The target was an acyl dehydratase from Halobacteria.

Target sequence: MPPQEGDTHVVERSFSPETVRQFADLSGDDQPRHTEPDPDGRLLVHGLLTATLPTEVGGELGVLGRTFEFEFHRPVYTGQTVRCACVVEAVEETDDRYDLTVGVTCTRDGDVVMTGSVTGIVEG

Starting antibody Fv, with its heavy chain (HC) and light chain (LC) each numbered sequentially: VH: QVQLVQSGAEVKKPGASVKVSCRASGYTFYDHEMHWVRQAPGQGLEWMGWSYPKDGDTNYTQKFQGRVTLTTDTSINTAYMELSRLRPDDTAVYYCARRHSSPDMVLALDPWGQGTLVTVSS VL: QSVLTQPPSASGSPGQSVTISCTGTSNGDVYRYLLSWYQHHPGKAPKLMIYEVSKRPSGVPDRFSGSKSGNTASLTVSGLQAEDEADYYCNSLGRGLKYVFGGGTKLTVL

A model of the two together, with the target as the first chain:
């Protein structure tokens, strides 16, 4: 099916301390906030780890991402569930592809933790 | 029933401050941002900012930064908007409005308070 | 100036349809899929009519509908009635979680 304006995809995920530590190692951002538990036993989830949720949607849709722009508004901690809603805001058809703009909103318990915009292409 | 009830009209002189209250009922006050929006005579709706009872966080539009203070008191489920160094062009109706936190309405403002007229005149 | 642009006025006769536009500026200034419409009768609280471009809250008549194409959202009022005479504002989320209202459209029922 060709992509259509208004198409909506939702991913929900929580991140374990193990996952956050693995991402710290992978990304090179191993600050104590990501590797040492706070007084409640939690690790701070990297903003870019949260941003993997929209990239998962892109992978499922076969989108080749071109630009990614995110704002991180509130912290996400291990064990909290993030709901990421991705909405196709614009579709431009060319001879052999679709150029997409996708709006991204991620929430945690009703709080907006990340907003973003992704542009990319899907081939025909 | 969700309700937002605001304090009564105020008349102030330039240079003074005003503090408008917004008492909430019928929902979990702690879990929702409270937004403030004003309308000056003959003008459109102008978003001023929000406060969040859960963590005390605030967000103000640049225009009001330094003059507006948004606070909440969770013991009485009440939000406050204080605007300092009032000018005549701050004359407006000031509304509080709750941000809906439902996943399918996450950014909608519903309900709104009845409005509070603040008049600033010499 | 608002980053959401509305015509200052619109009009129609009873029973007709009227469409009010709300156009965003360049990319990234507002999230267009999070656009809401509010009805404001003078002296009353604003009322949510449409959220997320096209969804109606419970209690809003289905003669109010929303749509979007590209950077332009539209509110359509069909079967126009006298009580529809009001100001209409679009609203969305801007950068830094700051809300943005359009300038408003005064709808007159002739």
């Amino acid at each position: 099916m060709p992509p259509q304006e208004g198409d909506t995809h939702v991913v929900e995920r929580s991140f374990s301390p193990e996952t956050v530590r693995q991402f710290a190692d992978l990304s090179g951002d191993d600050q104590p906030r990501h590797t040492e538990p706070d007084p409640d036993g939690r690790l701070l989830v990297h903003g870019l780890l949260t941003a993997t949720l929209p990239t998962e949607v892109g992978g499922e849709l076969g989108v080749l991402g071109r630009t990614f722009e995110f704002e991180f508004h509130r912290p996400v901690y291990t064990g909290q569930t993030v709901r990421c809603a991705c909405v196709v805001e614009a579709v431009e058809e060319t001879d052999d592809r679709y150029d997409l703009t996708v709006g991204v909103t991620c929430t945690r318990d009703g709080d907006v933790v990340m907003t973003g915009s992704v542009t990319g292409i899907v081939e025909g | 029933q969700v309700q937002l009830v605001q304090s009564g009209a105020e008349v102030k002189k330039p240079g003074a401050s005003v503090k408008v209250s917004c008492r909430a009922s019928g929902y979990t006050f702690y879990d929702h941002e409270m937004h403030w929006v004003r309308q000056a005579p003959g003008q459109g709706l102008e978003w001023m900012g929000w406060s969040y009872p859960k963590d005390g966080d605030t967000n103000y539009t640049q225009k009001f930064q330094g003059r507006v203070t948004l606070t909440t008191d969770t013991s009485i489920n009440t939000a406050y908007m204080e605007l300092s160094r009032l000018r005549p062009d701050d004359t407006a109706v000031y509304y509080c409005a709750r941000r809906h936190s439902s996943p399918d309405m996450v950014l909608a403002l519903d309900p709104w308070g009845q409005g509070t007229l603040v008049t600033v005149s010499s | 100036q608002s980053v959401l642009t509305q015509p200052p006025s619109a009009s129609g006769s009873p029973g007709q349809s009227v469409t009010i536009s709300c156009t965003g500026t360049s990319n990234g200034d507002v999230y267009r899929y999070l656009l809401s419409w509010y009805q404001h009768h003078p002296g009353k609280a604003p009322k949510l009519m449409i959220y997320e471009v096209s969804k109606r809250p419970s209690g809003v008549p289905d003669r109010f509908s929303g749509s979007k194409s590209g950077n332009t959202a539209s509110l359509t009022v069909s079967g126009l009635q006298a009580e529809d005479e009001a100001d209409y504002y679009c609203n969305s989320l801007g950068r830094g979680l700051k809300y943005v209202f359009g300038g408003g459209t005064k709808l007159t029922v002739l």

All structures and effects described here are model predictions, and none has been tested by experiment.

## Round 1: HC P103N + LC R32F

HC Pro103, in CDR-H3, only grazed target Arg83, while LC Arg32, in CDR-L1, formed a salt bridge with target Glu89. Replacing them was predicted to boost binding, and both mutations were kept.

Asn103 rested against Arg83, whereas Phe32 made little contact with Glu89. LC Tyr31 exchanged a hydrogen bond to the backbone of target Gly116 for one to target Glu71. The Arg32 salt bridge was evidently dispensable, perhaps because exposed charges are already well solvated, but the gain could not be assigned to either mutation alone.

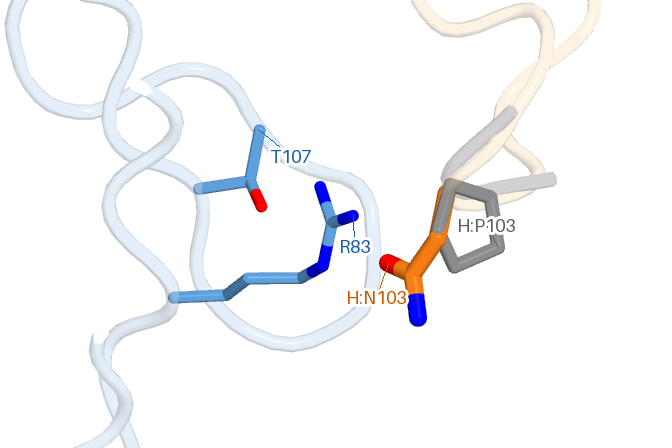
HC P103N is shown near target Arg83 and Thr107, with the old side chain gray, the new one orange and target residues blue. Each close-up shows one of several predicted models, with close polar atoms joined by dashes; the description keeps to bonds found in a majority of the models.

## Round 2: HC Y52M + LC R95T

HC Tyr52, in CDR-H2, lay against target Asp111 and hydrogen-bonded to it. LC Arg95, in CDR-L3, leaned on target Glu71. With both replaced, the modelled interaction became much weaker, so the round 1 design stood.

Thr95 still touched Glu71, but Met52 scarcely reached Asp111. Methionine has no hydroxyl to offer a carboxylate, which probably mattered, although removing a positive charge near Glu71 may also have contributed.

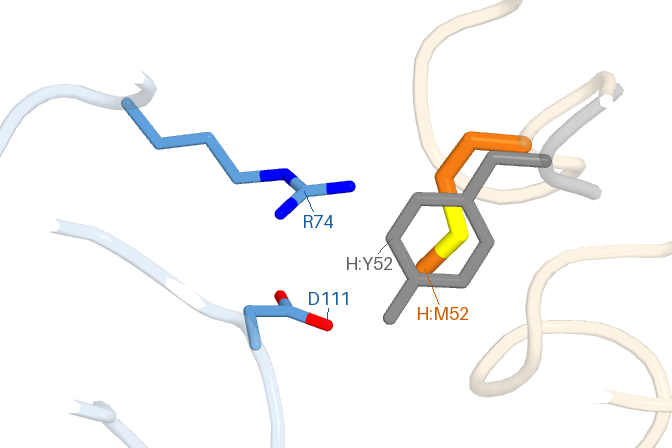
HC Y52M is shown with target Arg74 and Asp111.

## Round 3: HC N103Y + LC L34R + LC G94L

HC Asn103 rested on target Arg83, LC Leu34 brushed target Thr105, and LC Gly94 had no stable contact. The combination was predicted to diminish binding sharply and was discarded.

Tyr103 stayed against Arg83, and Leu94 made no lasting contact. Arg34 hydrogen-bonded to Thr105 and the backbone of target Val104, but LC Tyr31 lost its hydrogen bonds to target Glu71 and Thr115. The long arginine may have gained its bonds by disturbing the rest of CDR-L1.

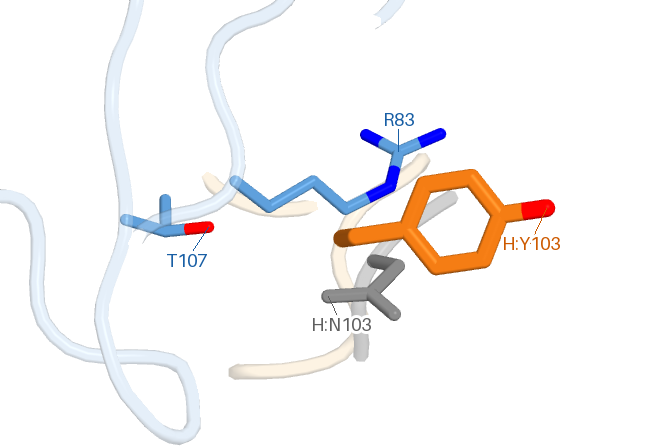
HC N103Y is shown with target Arg83 and Thr107.

## Round 4: LC V30M + LC Y31I

Within CDR-L1, Val30 had no settled contact. Tyr31 hydrogen-bonded to target Glu71 and Thr115 and covered Thr115 and Gly116. The modelled interaction grew stronger, making this the best design so far.

Ile31 kept only the packing against Thr115, and Met30 had no stable partner in this model. Nearby, however, the LC Phe32 backbone bonded to target Glu89, LC Tyr33 bonded to the target Thr105 backbone, and LC framework Lys68 gained a salt bridge with Glu89. The pair may have let the loop sit better on the target's strands, outweighing the lost tyrosine bonds.

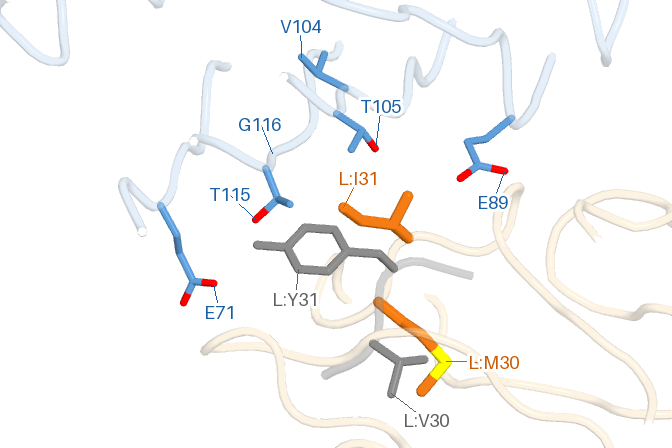
LC V30M + Y31I is shown with target Glu71, Glu89, Thr105, Thr115 and Gly116.

## Round 5: HC D104E + LC D29I + LC G94L

HC Asp104, LC Asp29 and LC Gly94 all lacked persistent contact with the target. Changing them together was predicted to boost binding, and all three mutations were carried forward.

The new side chains made no persistent contact either. Elsewhere, HC Arg99 formed a salt bridge with target Asp111, despite approaching the like charge of target Arg74, and HC Asn103 bonded to the target Gly110 backbone. LC Tyr33 lost its contacts with target Gly103 and Thr105. An indirect effect on loop shape was plausible, though the contacts did not reveal which mutation was responsible. G94L had also appeared in round 3, so it was not harmful in every setting.

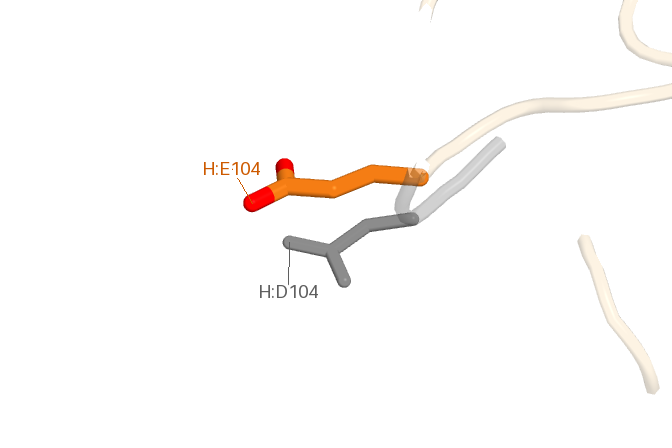
HC D104E is shown with no target residue close enough to be drawn.

## Round 6: HC E33A + LC I31Q + LC Y33H

HC Glu33, in CDR-H1, formed a salt bridge with target Arg74. LC Ile31 sat on target Gly103 and Thr115. LC Tyr33 spanned target Glu5, Gly6, Val87 and Glu89, with a backbone hydrogen bond to Glu89. Predicted binding fell steeply, and the round 5 design remained the best so far.

Gln31 added hydrogen bonds to target Val104, Thr105 and Gly116, and His33 added one to Glu89 but no longer reached Glu5 or Gly6. Ala33 lost the Arg74 salt bridge. Although HC Asp55 took over that pairing, HC Arg99 lost its bonds to target Gly110 and Asp111. Disruption of this charged network may have outweighed the new light-chain bonds.

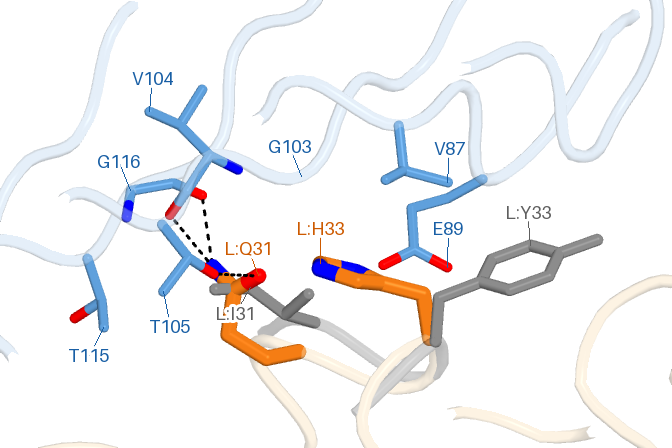
LC I31Q + Y33H is shown with target Val87, Glu89, Gly103, Thr105 and Thr115.

## Round 7: HC S101N + LC I31R

HC Ser101 skimmed target Asp109 and Gly110, and LC Ile31 lay on target Gly103 and Thr115. The modelled interaction weakened greatly, and neither mutation was retained.

Asn101 settled against Gly110, and Arg31 formed a salt bridge with target Glu71. Meanwhile LC Met30, which in the round 5 design had come to lie across the target surface, lost contact with target Glu69 and Thr115. The arginine may have crowded out its neighbour, trading useful packing for an exposed ion pair.

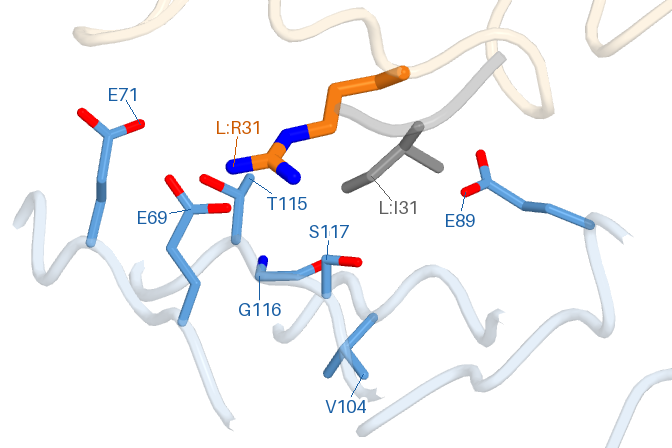
LC I31R is shown with target Glu69, Glu71, Thr115 and Gly116.

## Round 8: LC Y33D + LC L97A

LC Tyr33 covered the target patch from Glu5 and Gly6 to Val87 and Glu89. LC Leu97, in CDR-L3, nestled against target His73 and Val112. Shrinking both was predicted to diminish binding severely, and the variant was dropped.

The complex could not be modelled reliably, so the new contacts were unknown. On chemical grounds, aspartate would put a negative charge near Glu5 and Glu89, and alanine would remove most of the nonpolar surface facing Val112.

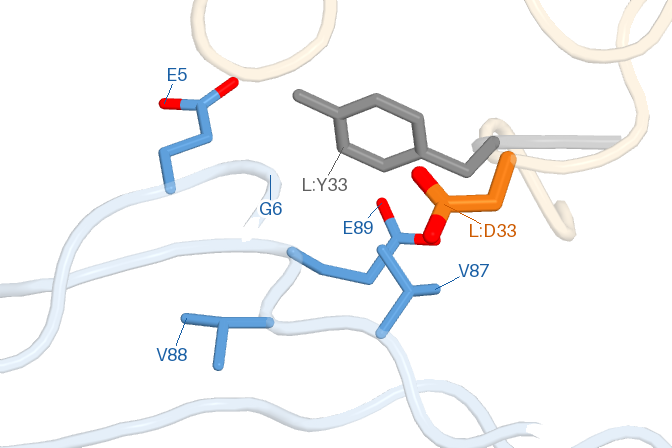
LC Y33D is shown, with the variant laid onto the earlier design's pose, near target Glu5, Gly6, Val87 and Glu89.

## Round 9: HC Y52F + LC F32M

HC Tyr52 lay against target Arg74 and Asp111 and hydrogen-bonded to Asp111. LC Phe32 bonded to target Glu89 through its backbone. The result was a far weaker modelled interaction, and the pair was set aside.

Met32 preserved the backbone bond, and Phe52 preserved the ring's packing but could not hydrogen-bond to Asp111. Together with round 2, this pointed to the tyrosine hydroxyl. LC Met30 also slipped off target Glu69 and Ser117, however, so F32M may have shared the cost.

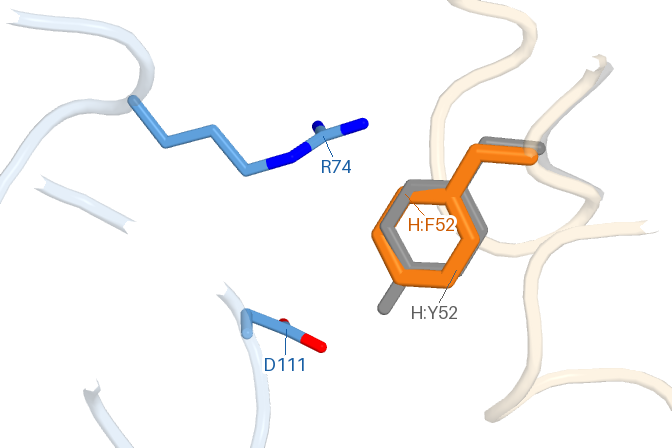
HC Y52F is shown with target Arg74 and Asp111.

## Round 10: HC S101Q + LC I31L + LC F32N

HC Ser101 lay at the edge of target Asp109 and Gly110, LC Ile31 rested on target Gly103 and Thr115, and the LC Phe32 backbone bonded to target Glu89. These mutations were predicted to diminish binding and were not kept.

Gln101 hydrogen-bonded to target Asp111, but HC Arg99 lost its salt bridge there. Leu31 and Asn32 only brushed Glu89, and LC Met30 left target Glu69 and Thr115. CDR-L1 appeared to have shifted, suggesting that its fit depended on side-chain shape as well as hydrophobicity.

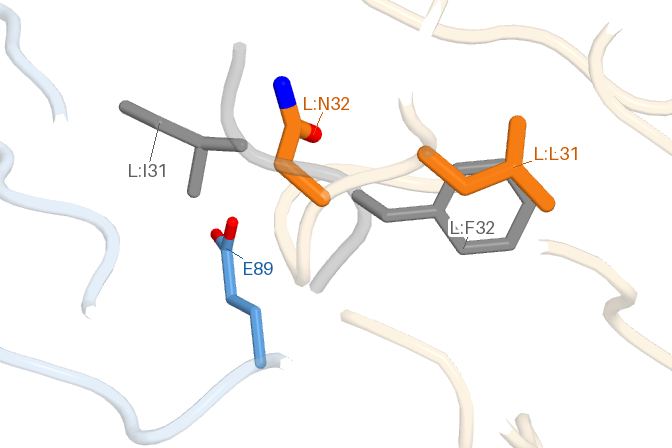
LC I31L + F32N is shown near target Glu89, with the old binder laid onto the new pose.

## Round 11: HC D31F + LC M30S + LC L97M

HC Asp31 had no stable contact. LC Met30 stretched over target Glu69, Thr115, Gly116 and Ser117, and LC Leu97 touched target His73 and Val112. The modelled interaction got much weaker, leaving the round 5 design in place.

Met97 kept the leucine's partners and Phe31 found none, while Ser30 lost all the methionine's packing. That loss was the likeliest cause, since serine is too short to span this surface. In addition, HC Asn103 lost its bond to target Gly110, and HC Lys54 approached the like-charged target Arg108.

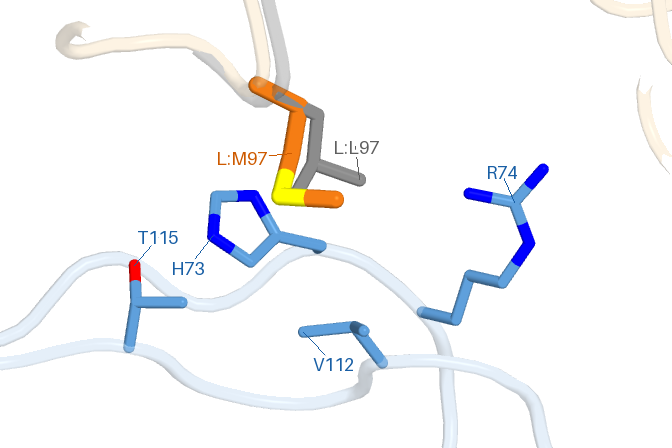
LC L97M is shown with target His73, Arg74, Val112 and Thr115.

## Round 12: HC D31S + LC R95Q

HC Asp31 made no lasting contact, whereas LC Arg95 formed a salt bridge with target Glu69 and leaned on target Glu71. Predicted binding declined, and the mutations were rejected.

Ser31 also stayed clear of the target. Gln95 retained the Glu71 contact but lost the salt bridge. Like the threonine in round 2, glutamine is neutral, which suggested that this acidic patch favored a positive charge.

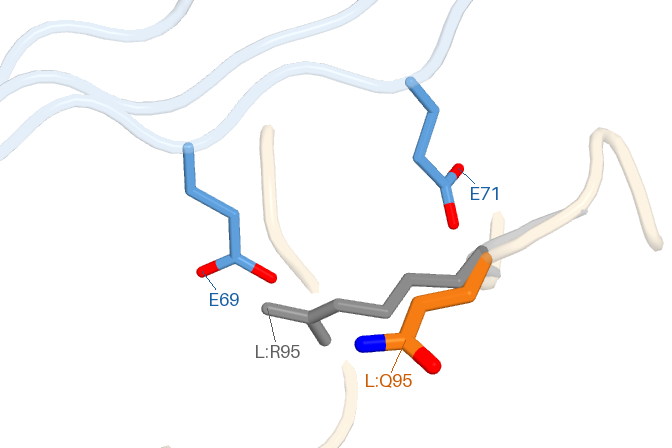
LC R95Q is shown with target Glu69 and Glu71.

## Round 13: HC K54P + LC L97F

HC Lys54 formed a salt bridge with target Asp111, and LC Leu97 sat against target His73 and Val112. Predicted binding was essentially unchanged, so the best design so far was retained.

Pro54 made no stable contact. Phe97 left Val112 and spread over target Glu71, Phe72, His73 and Thr115. HC Trp50 also reached His73, and HC Ser101 bonded to Asp111. These gains may have offset the lost salt bridge, or neither mutation may have mattered much.

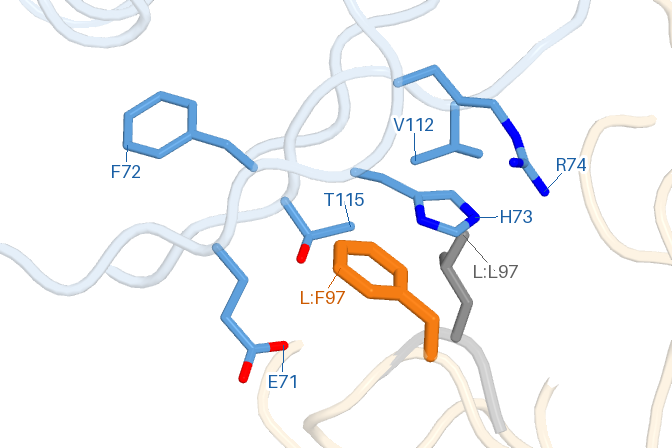
LC L97F is shown with target Glu71, Phe72, His73, Val112 and Thr115.

## Round 14: HC Y52T + HC N103T

HC Tyr52 contacted target Arg74 and Asp111, hydrogen-bonding to the latter. HC Asn103 rested on target Arg83 and bonded to target Thr107 and the Gly110 backbone. The double mutation was predicted to diminish binding greatly and was discarded.

Thr52 only just reached Arg74, Thr103 only just reached Arg83, and the hydrogen bonds at both positions disappeared. Threonine has a hydroxyl, but apparently lacked the reach to place it usefully at either site.

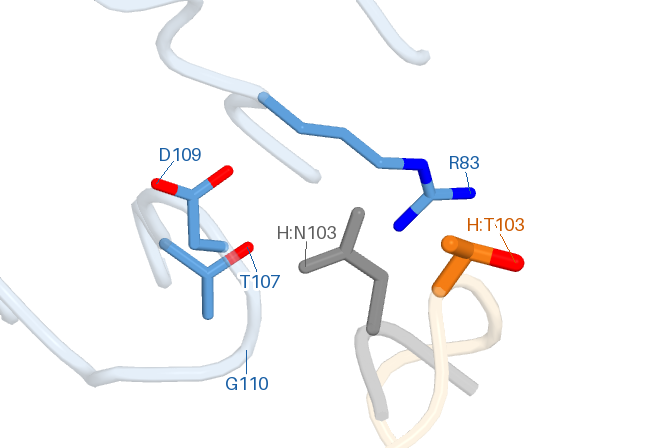
HC N103T is shown with target Arg83, Thr107, Asp109 and Gly110.

## What the predictions favor

The best design overall came from round 5 and carried HC P103N + D104E and LC D29I + V30M + Y31I + R32F + G94L. Its interface was modelled with confidence, and it was predicted to bind far more strongly than the starting antibody.

Final sequence: VH: QVQLVQSGAEVKKPGASVKVSCRASGYTFYDHEMHWVRQAPGQGLEWMGWSYPKDGDTNYTQKFQGRVTLTTDTSINTAYMELSRLRPDDTAVYYCARRHSSNEMVLALDPWGQGTLVTVSS VL: QSVLTQPPSASGSPGQSVTISCTGTSNGIMIFYLLSWYQHHPGKAPKLMIYEVSKRPSGVPDRFSGSKSGNTASLTVSGLQAEDEADYYCNSLLRGLKYVFGGGTKLTVL

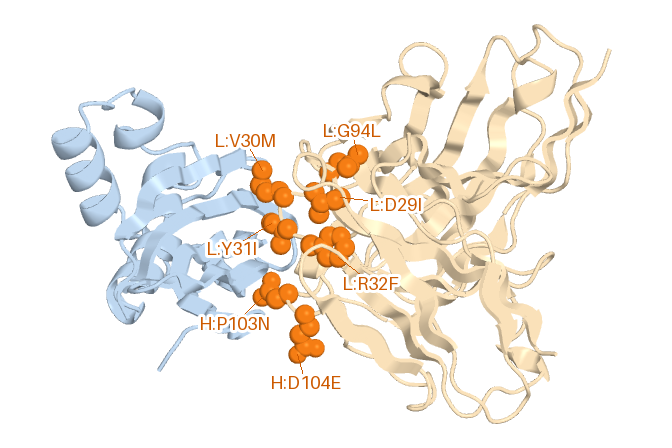
The final complex is shown with the target pale blue, the binder pale orange and side chains that differ from the start as orange spheres.

Mutations always came in groups, so preferences at single positions remain inferences. Around target Arg74, Gly110 and Asp111, the predictions favored a polar heavy-chain network: acidic Glu33, basic Arg99, the amide of Asn103, and both the ring and hydroxyl of Tyr52. HC Lys54 appeared more replaceable.

Along the target's strands, they favored close light-chain packing by a long nonpolar Met30, a branched Ile31 and aromatic Phe32 and Tyr33. Positive charges at LC Lys68 and Arg95 matched target Glu5 and Glu89, and Glu69, respectively. Target His73 accommodated a sizeable hydrophobic residue at LC 97, either leucine or phenylalanine.

The predictions argued against removing the HC Tyr52 hydroxyl, neutralizing LC Arg95, shrinking LC Met30 or placing an acid at LC 33. They also disfavored adding hydrogen bonds or salt bridges where the established contacts of neighbouring residues were lost in exchange.